# Designing a minibinder for a halobacterial transcriptional regulator

The target is a transcriptional regulator from Halobacteria.

Target sequence: MANEKERNPNRNEDTGQYSAGYTPDDALDALRELGGTAGTAEVGEQMGCARRTAYNKLKELYETNRIDSREVGSSRLWMLIDDKE

Starting binder sequence: QPNVILSPAIIAALIRIVRDFLRRIFRRPGGLSRRQRRRIRRRFRRFRRRVRRGSGLTLNDFLDALDDLLIDVDDEFDAPVEQLYEEVANV

Predicted complex (target, then binder):
Amino acid sequence: MANEKERNPNRNEDTGQYSAGYTPDDALDALRELGGTAGTAEVGEQMGCARRTAYNKLKELYETNRIDSREVGSSRLWMLIDDKE
Amino acid sequence: QPNVILSPAIIAALIRIVRDFLRRIFRRPGGLSRRQRRRIRRRFRRFRRRVRRGSGLTLNDFLDALDDLLIDVDDEFDAPVEQLYEEVANV
């Protein structure tokens, strides 16, 4: 019964290469590369993904307290939390 | 141009495009639950108020509001949602 060598394709993580090819950490990396503050469109361009994918990952980061977000005027900005924060 | 300022007439037209999109996905059998539809309707009222308020609303501001509206729309609608974003961005 030692049949663990055949790693089945990870279908449970197979959300397709589309949106599941991206993680919240990808959006976090993009935000860092953009200088620590950026809009959703800029993050999506940096990640190389659709705007909706970028928004979903940024929202997940925000909801888990890994980044901050605020409105400036009518625009939404996402920003890194300070190292001590 | 994401920084282009939208006229009130364009904003009204874009709101209509978004409303028509929501009506289409609401009519799909088995697509959205009753609770999801109620939540999206509430978000649409907030969305409309947000994009009509104030002056100087840019295309990017409209897209930011649209993001918040569509958060509860299931990923099975990702293709038509992408088409909506493209339609709005090409105004």
């Amino acid at each position: 019964m030692a049949n663990e060598k055949e790693r089945n394709p990870n279908r449970n993580e197979d959300t397709g290469q589309y949106s599941a090819g991206y993680t919240p950490d990808d959006a976090l990396d993009a935000l860092r590369e953009l200088g620590g503050t950026a809009g959703t469109a800029e993050v999506g361009e940096q990640m190389g993904c659709a705007r909706r994918t970028a928004y979903n990952k940024l929202k997940e980061l925000y909801e888990t307290n890994r980044i901050d977000s605020r409105e400036v005027g009518s625009s939404r900005l996402w920003m890194l939390i300070d190292d001590k924060e | 141009q994401p920084n282009v300022i939208l006229s009130p007439a364009i904003i009204a037209a874009l709101i209509r495009i978004v409303r028509d999109f929501l009506r289409r996905i609401f009519r799909r059998p088995g697509g959205l639950s009753r609770r999801q539809r109620r939540r999206i309707r509430r978000r649409f009222r907030r969305f409309r108020r947000r994009v009509r308020r104030g002056s100087g609303l840019t295309l990017n501001d409209f897209l930011d509001a649209l993001d918040d509206l569509l958060i509860d729309v299931d990923d099975e609608f990702d293709a038509p949602v992408e088409q909506l974003y493209e339609e709005v961005a090409n105004v």

All structures and binding effects described here are computed predictions, not experimental measurements.

## Asp64Arg + Asp68Val

The starting design is the first incumbent. In its helix 3, Asp64 forms a salt bridge with target Arg51 and lies against target Arg76, hydrogen bonding to its backbone. Binder Asp68 hydrogen bonds to target Tyr55, near the like-charged target Glu71. What happens with arginine at 64 and valine at 68?

Result: Predicted binding is greatly reduced, and the binder docks differently. Arg64 only grazes target Arg52, and Val68 has no steady partner. Placing a positive charge between two target arginines probably contributes.

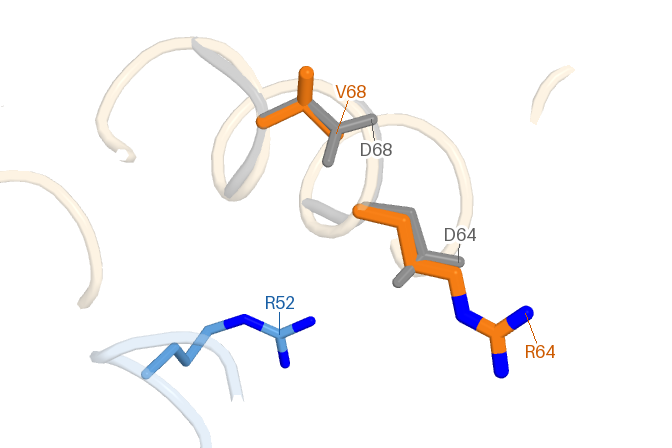
Asp64Arg + Asp68Val near target Arg52, with old side chains in gray (overlaid on the new pose), new ones in orange and target residues in blue. These views use one predicted model apiece and draw its polar contacts as dashes; the description keeps to bonds found in a majority of the models.

## Asp67Val + Leu70Lys

Also in binder helix 3, Asp67 rests against target Arg51 and Tyr55, pairing with the arginine's charge. The backbone of binder Leu70 hydrogen bonds to target Arg52. How do valine and lysine fare in their places?

Result: The modelled interface deteriorates severely, and the binder cannot be placed reliably. Losing the salt bridge and adding positive charge near target arginines are both plausible causes.

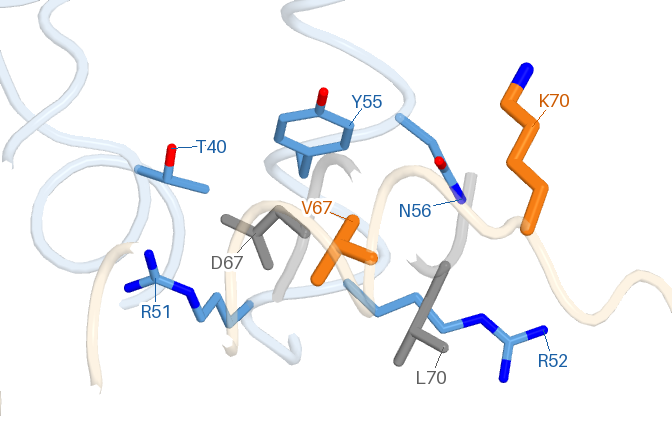
Asp67Val + Leu70Lys, with target residues including Arg51, Arg52 and Tyr55.

## Asp74Trp

Asp74, in the loop between binder helices 3 and 4, only brushes target Arg52. What does a large tryptophan do here?

Result: The change is predicted to destabilize the complex. Trp74 reaches target Tyr18, Arg52 and Asn56, but binder Val73 loses its backbone hydrogen bond to target Arg52. The added packing apparently does not repay the lost bond and negative charge.

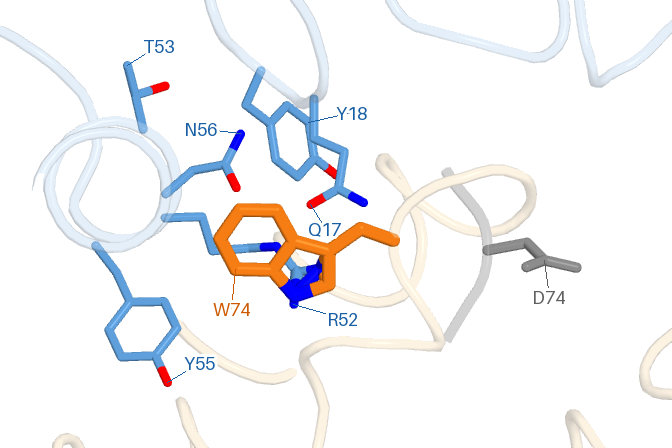
Asp74Trp, with target residues including Tyr18, Arg52 and Asn56.

## Tyr85Trp

Tyr85 in binder helix 4 lies against target Arg51. How does tryptophan, with its larger ring system, compare?

Result: Predicted binding is sharply reduced. Trp85 settles against target Arg52 instead, suggesting that the bigger side chain fits poorly beside Arg51.

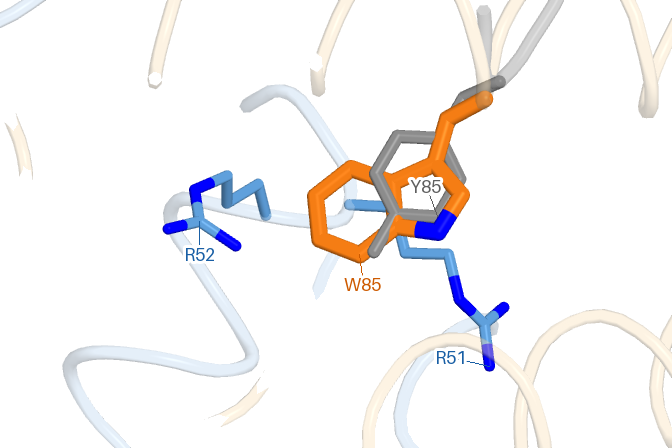
Tyr85Trp beside target Arg51 and Arg52.

## Arg50Tyr

From binder helix 2, Arg50 forms a salt bridge with target Glu71. What follows when it becomes tyrosine?

Result: The modelled interface deteriorates greatly. Tyr50 hydrogen bonds to target Ser74, but this neutral contact seems a poor substitute for the charge pair.

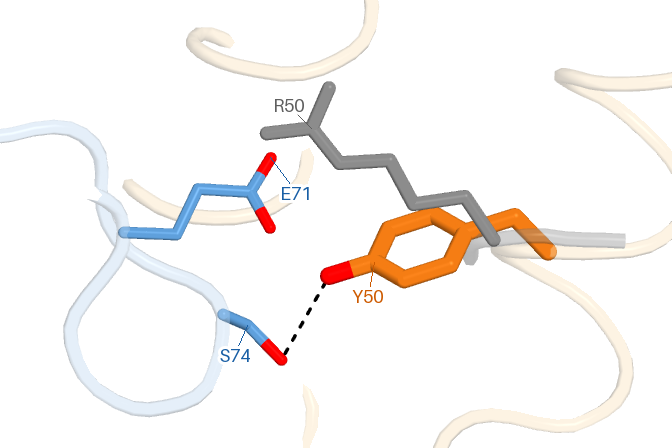
Arg50Tyr with target Glu71 and Ser74.

## Leu63Trp

Leu63 in binder helix 3 sits against target Arg51. What is the effect of enlarging it to tryptophan?

Result: Predicted binding is reduced. Trp63 still meets target Arg51, so the contacts alone do not explain the loss.

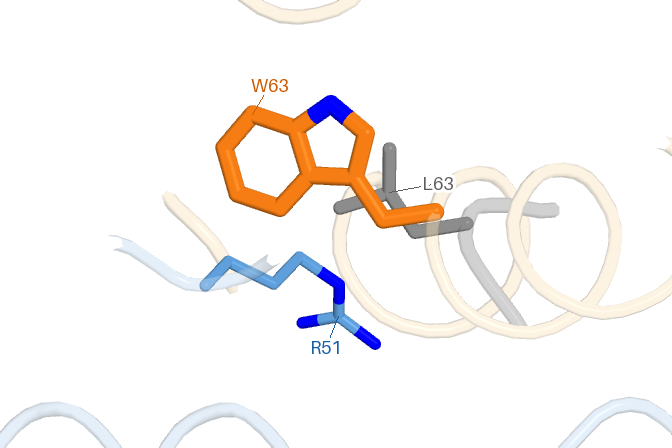
Leu63Trp next to target Arg51.

## Asp68Phe + Tyr85Thr

Binder Asp68 hydrogen bonds to target Tyr55 near target Glu71, while binder Tyr85 leans on target Arg51. How does a variant with phenylalanine at 68 and threonine at 85 perform?

Result: Predicted binding is essentially unchanged, and the incumbent stays. Thr85 keeps the contact with target Arg51. Phe68 only skims target Tyr55, and binder Ile71 stops packing against that ring. Relief of charge repulsion may offset the lost contacts.

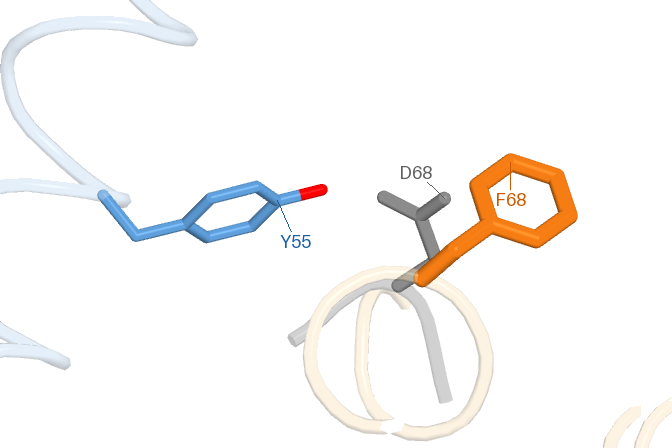
Asp68Phe beside target Tyr55.

## Arg50Phe + Asp67Thr

Binder Arg50 pairs with target Glu71, and binder Asp67 pairs with target Arg51 while touching target Tyr55. What if they become phenylalanine and threonine?

Result: The pair is predicted to destabilize the complex severely, leaving no dependable binding arrangement. Neither neutral residue can form a salt bridge, which is the likely cause, though their separate costs are unknown.

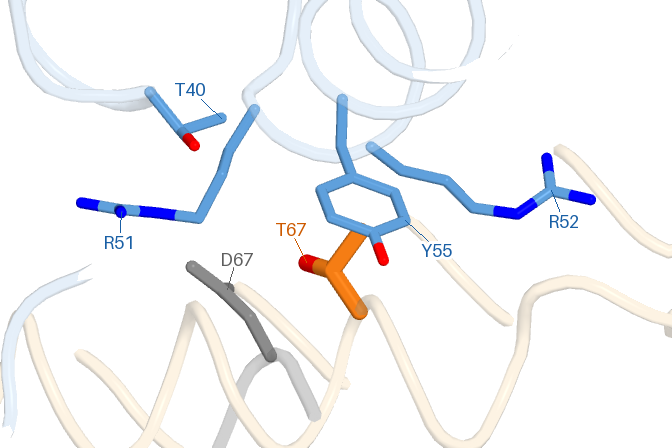
Asp67Thr with target Thr40, Arg51, Arg52 and Tyr55.

## Asp67Trp

This variant changes only binder Asp67, with its salt bridge to target Arg51 and its contact with target Tyr55. How does tryptophan fare between them?

Result: Predicted binding is greatly reduced, and the binder's placement becomes uncertain. Together with the valine and threonine variants, this suggests that the site needs a small acid, although tryptophan's bulk may add its own penalty.

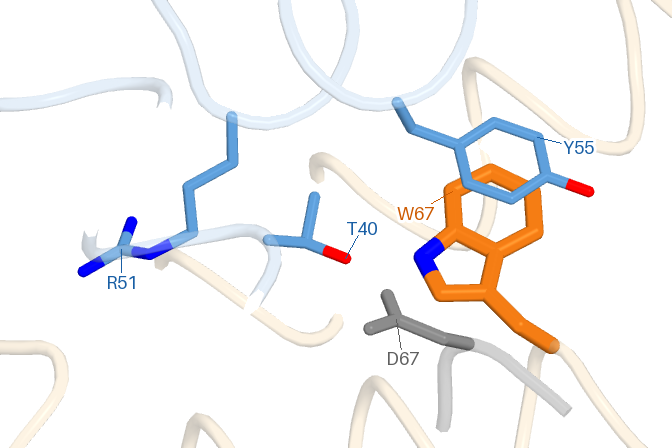
Asp67Trp with target Thr40, Arg51 and Tyr55.

## Asp68Trp + Ile71Thr

In binder helix 3, Asp68 hydrogen bonds to target Tyr55, and Ile71 rests against target Tyr55 and Lys59. What comes of tryptophan at 68 and threonine at 71?

Result: The modelled interface deteriorates sharply, with no reliable docking. Since phenylalanine at 68 is tolerated in another pairing, the cause may be tryptophan's extra bulk, threonine's shorter reach, or both.

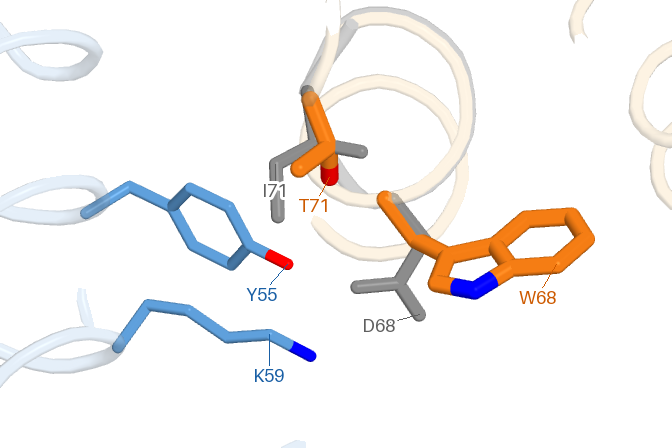
Asp68Trp + Ile71Thr overlaid on the incumbent's pose, with target Tyr55 and Lys59.

## Asp74Asn + Asp78Tyr

Binder Asp74 lightly touches target Arg52 from the loop, while Asp78 in helix 4 forms a salt bridge with it. What happens when they become asparagine and tyrosine?

Result: Predicted binding is reduced. Tyr78 lies against target Arg52, Asn74 has no steady contact, and binder Ile71 loses its packing with target Tyr55. Removing two acids around the arginine probably costs more than the ring returns.

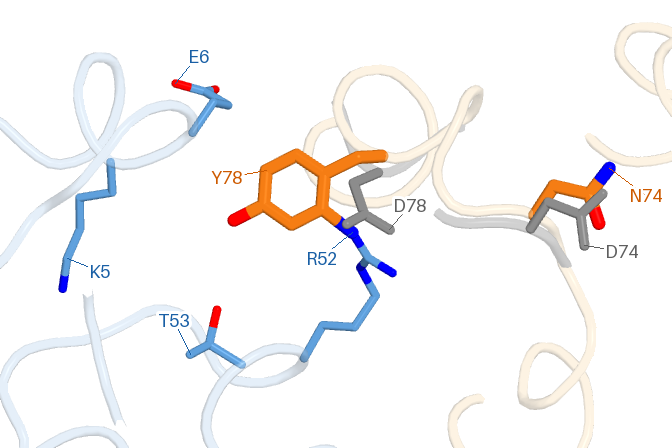
Asp74Asn + Asp78Tyr with target Lys5, Glu6, Arg52 and Thr53.

## Asp68Ile + Ile71Glu

Binder Asp68 hydrogen bonds to target Tyr55 and sits near target Glu71, while binder Ile71 contacts target Tyr55 and Lys59. What if isoleucine takes position 68 and glutamate takes 71?

Result: Predicted binding is improved, and this variant becomes the incumbent. The binder's new Glu71 takes over the hydrogen bond to target Tyr55 and lies against target Lys59. Ile68 just grazes target Tyr55 and Glu71, and binder Glu82 gains a hydrogen bond to the backbone of target Arg52. Moving the acid from a negative neighbor toward a positive one is a plausible explanation, but neither change can be credited alone.

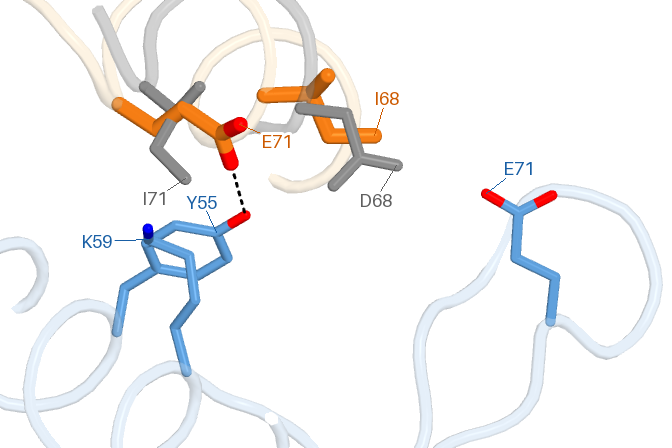
Asp68Ile + Ile71Glu with target Tyr55, Lys59 and Glu71.

## Leu57Phe + Asn90Ser

In the new incumbent, loop residue Leu57 makes faint contact with target Ser74, and Asn90 in helix 4 has no steady target partner. What do phenylalanine and serine do at these peripheral positions?

Result: The modelled interface deteriorates greatly, and the binder sits differently. Neither new residue holds a target contact, leaving the size of the loss unexplained.

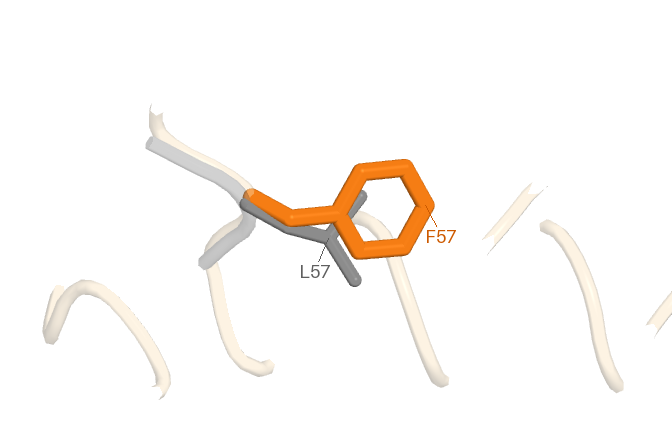
Leu57Phe, with no target residue close enough to be drawn.

## Glu82Ile

Glu82 in binder helix 4 rests on target Ala50 and hydrogen bonds to the backbone of target Arg52. How does isoleucine compare?

Result: This change is predicted to destabilize the complex strongly. The binder adopts another pose, with Ile82 against target Tyr55 and Arg76. Isoleucine offers neither a charge nor a side-chain hydrogen bond, which may remove an anchor for helix 4.

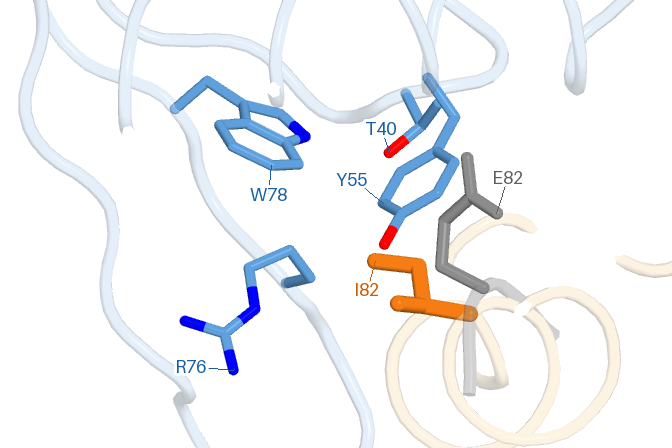
Glu82Ile with target Thr40, Tyr55, Arg76 and Trp78.

## Asp61Gln

Asp61 in binder helix 3 touches target Ser74 and hydrogen bonds to target Ser75. What is the effect of a longer, neutral glutamine?

Result: The modelled interface improves, and Gln61 joins Ile68 and Glu71 in the incumbent. It keeps both contacts and also packs against target Ser75. The extra length probably gives a closer fit, while the amide preserves hydrogen bonding to a serine that needs no countercharge.

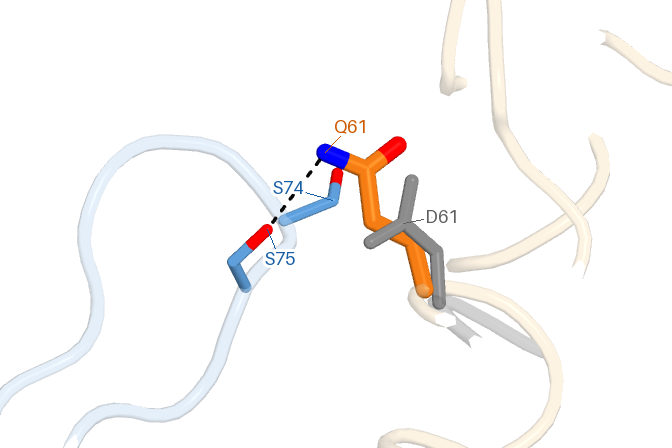
Asp61Gln beside target Ser74 and Ser75.

## Asp75Ser + Pro80Tyr

Neither binder Asp75, in the loop, nor Pro80, in helix 4, contacts the target steadily. What follows from changing them to serine and tyrosine?

Result: Predicted binding is about the same, so neither change is kept. The pose shifts and binder Glu71 gains packing against target Tyr55. Both new residues still lack steady partners, which may be why they matter little.

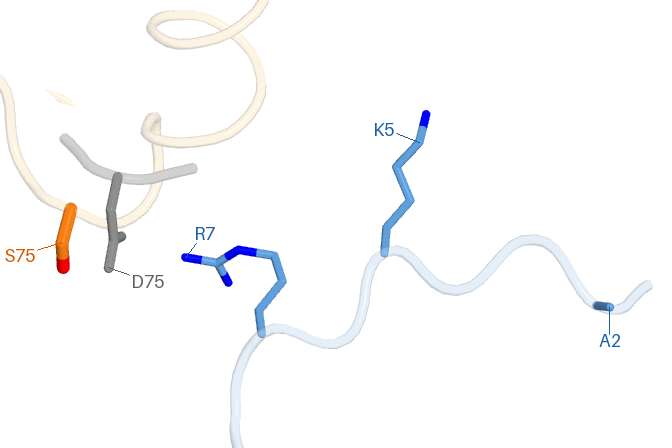
Asp75Ser with target Ala2, Lys5 and Arg7.

## Leu70Gln + Val73Phe

Binder Leu70 in helix 3 and Val73 in the following loop both hydrogen bond to target Arg52 through their backbones. What happens with glutamine and phenylalanine there?

Result: Predicted binding is greatly reduced. In a different pose, Gln70 and the backbone of Phe73 hydrogen bond to target Arg51 instead. The original side chains may help hold the backbone in the shape that receives target Arg52.

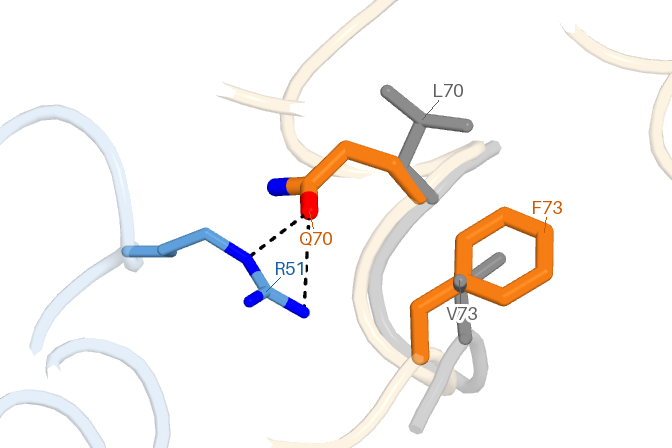
Leu70Gln + Val73Phe near target Arg51.

## Asp74Asn + Glu76Asp

In the same binder loop, Asp74 brushes target Arg52 and Glu76 has no steady target contact. How do conservative changes to asparagine and aspartate fare?

Result: The modelled interface deteriorates severely, and the binder docks another way. The backbone of Asn74 hydrogen bonds to target Arg51, while Asp76 skims target Ser74 and Ser75. Each variant lacking Asp74 has lost ground, hinting that its charge or its influence on loop shape matters, though Glu76Asp may contribute here.

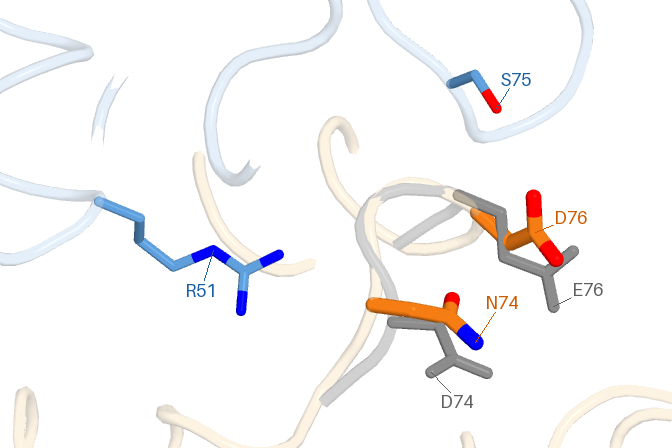
Asp74Asn + Glu76Asp with target Arg51 and Ser75.

## Glu71Ile + Glu82Asp

Binder Glu71 hydrogen bonds to target Tyr55 and contacts target Lys59, while binder Glu82 rests on target Ala50. What if 71 returns to isoleucine and 82 shortens to aspartate?

Result: The changes are predicted to destabilize the complex. Ile71 still touches target Lys59 but cannot hydrogen bond to target Tyr55. Asp82 scarcely reaches target Ala50, and binder Leu63 loses its contact with target Arg51. Both the lost bond and the shorter reach could be responsible.

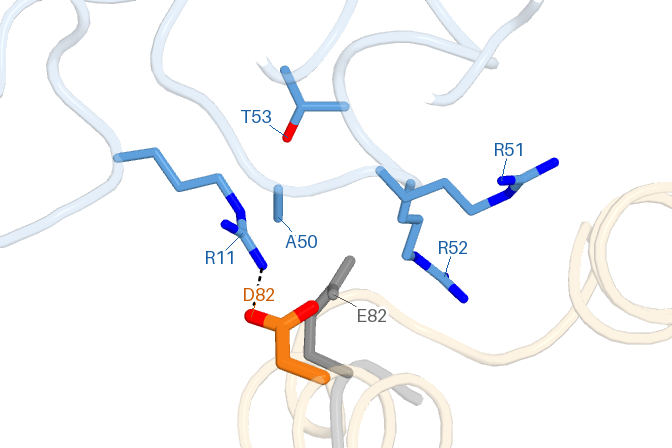
Glu82Asp, with target residues including Ala50, Arg51 and Arg52.

## The final design

The best design overall carries Asp61Gln + Asp68Ile + Ile71Glu. Its predicted binding is greatly improved over the start, and its interface is modelled with confidence.

Final binder sequence: QPNVILSPAIIAALIRIVRDFLRRIFRRPGGLSRRQRRRIRRRFRRFRRRVRRGSGLTLNQFLDALDILLEDVDDEFDAPVEQLYEEVANV

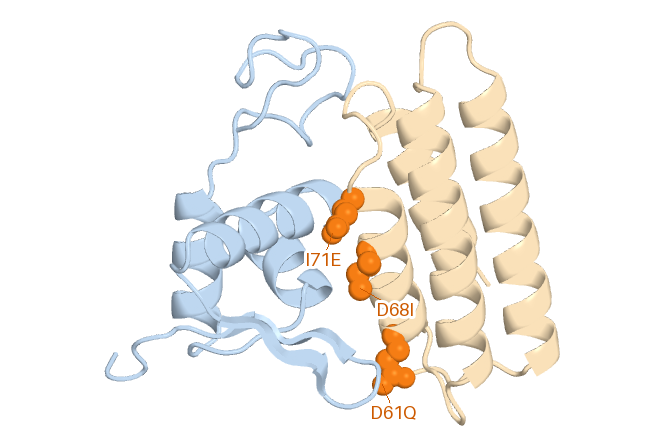
The whole final complex, with the target in pale blue, the binder in pale orange and the side chains changed from the start as orange spheres.

## What this target wants from a binder

The predictions favor a largely acidic face matched to the target's arginines. Binder Asp64 and Asp67 pair with target Arg51, Asp64 also engages target Arg76, and binder Asp78 pairs with target Arg52. Opposite target Glu71 the preference reverses, favoring the binder's positive Arg50.

Around these salt bridges, the predictions favor glutamine at binder position 61 against target Ser74 and Ser75, and an uncharged residue at 68 combined with glutamate at 71, which reaches target Tyr55 and Lys59. Packing comes from binder Leu63 and Tyr85 on target Arg51, binder Val81 on target Arg52, and the long binder Glu82 on target Ala50. The binder's turn through Leu70, Val73 and Asp74 appears best preserved, as it offers two backbone hydrogen bonds to target Arg52.

The predictions disfavor trading salt bridges for neutral contacts, adding positive charge near the target's arginines, and placing tryptophan at binder positions 63, 67, 74 or 85. Here, matching charge and side-chain reach appears to do more for predicted binding than adding bulk.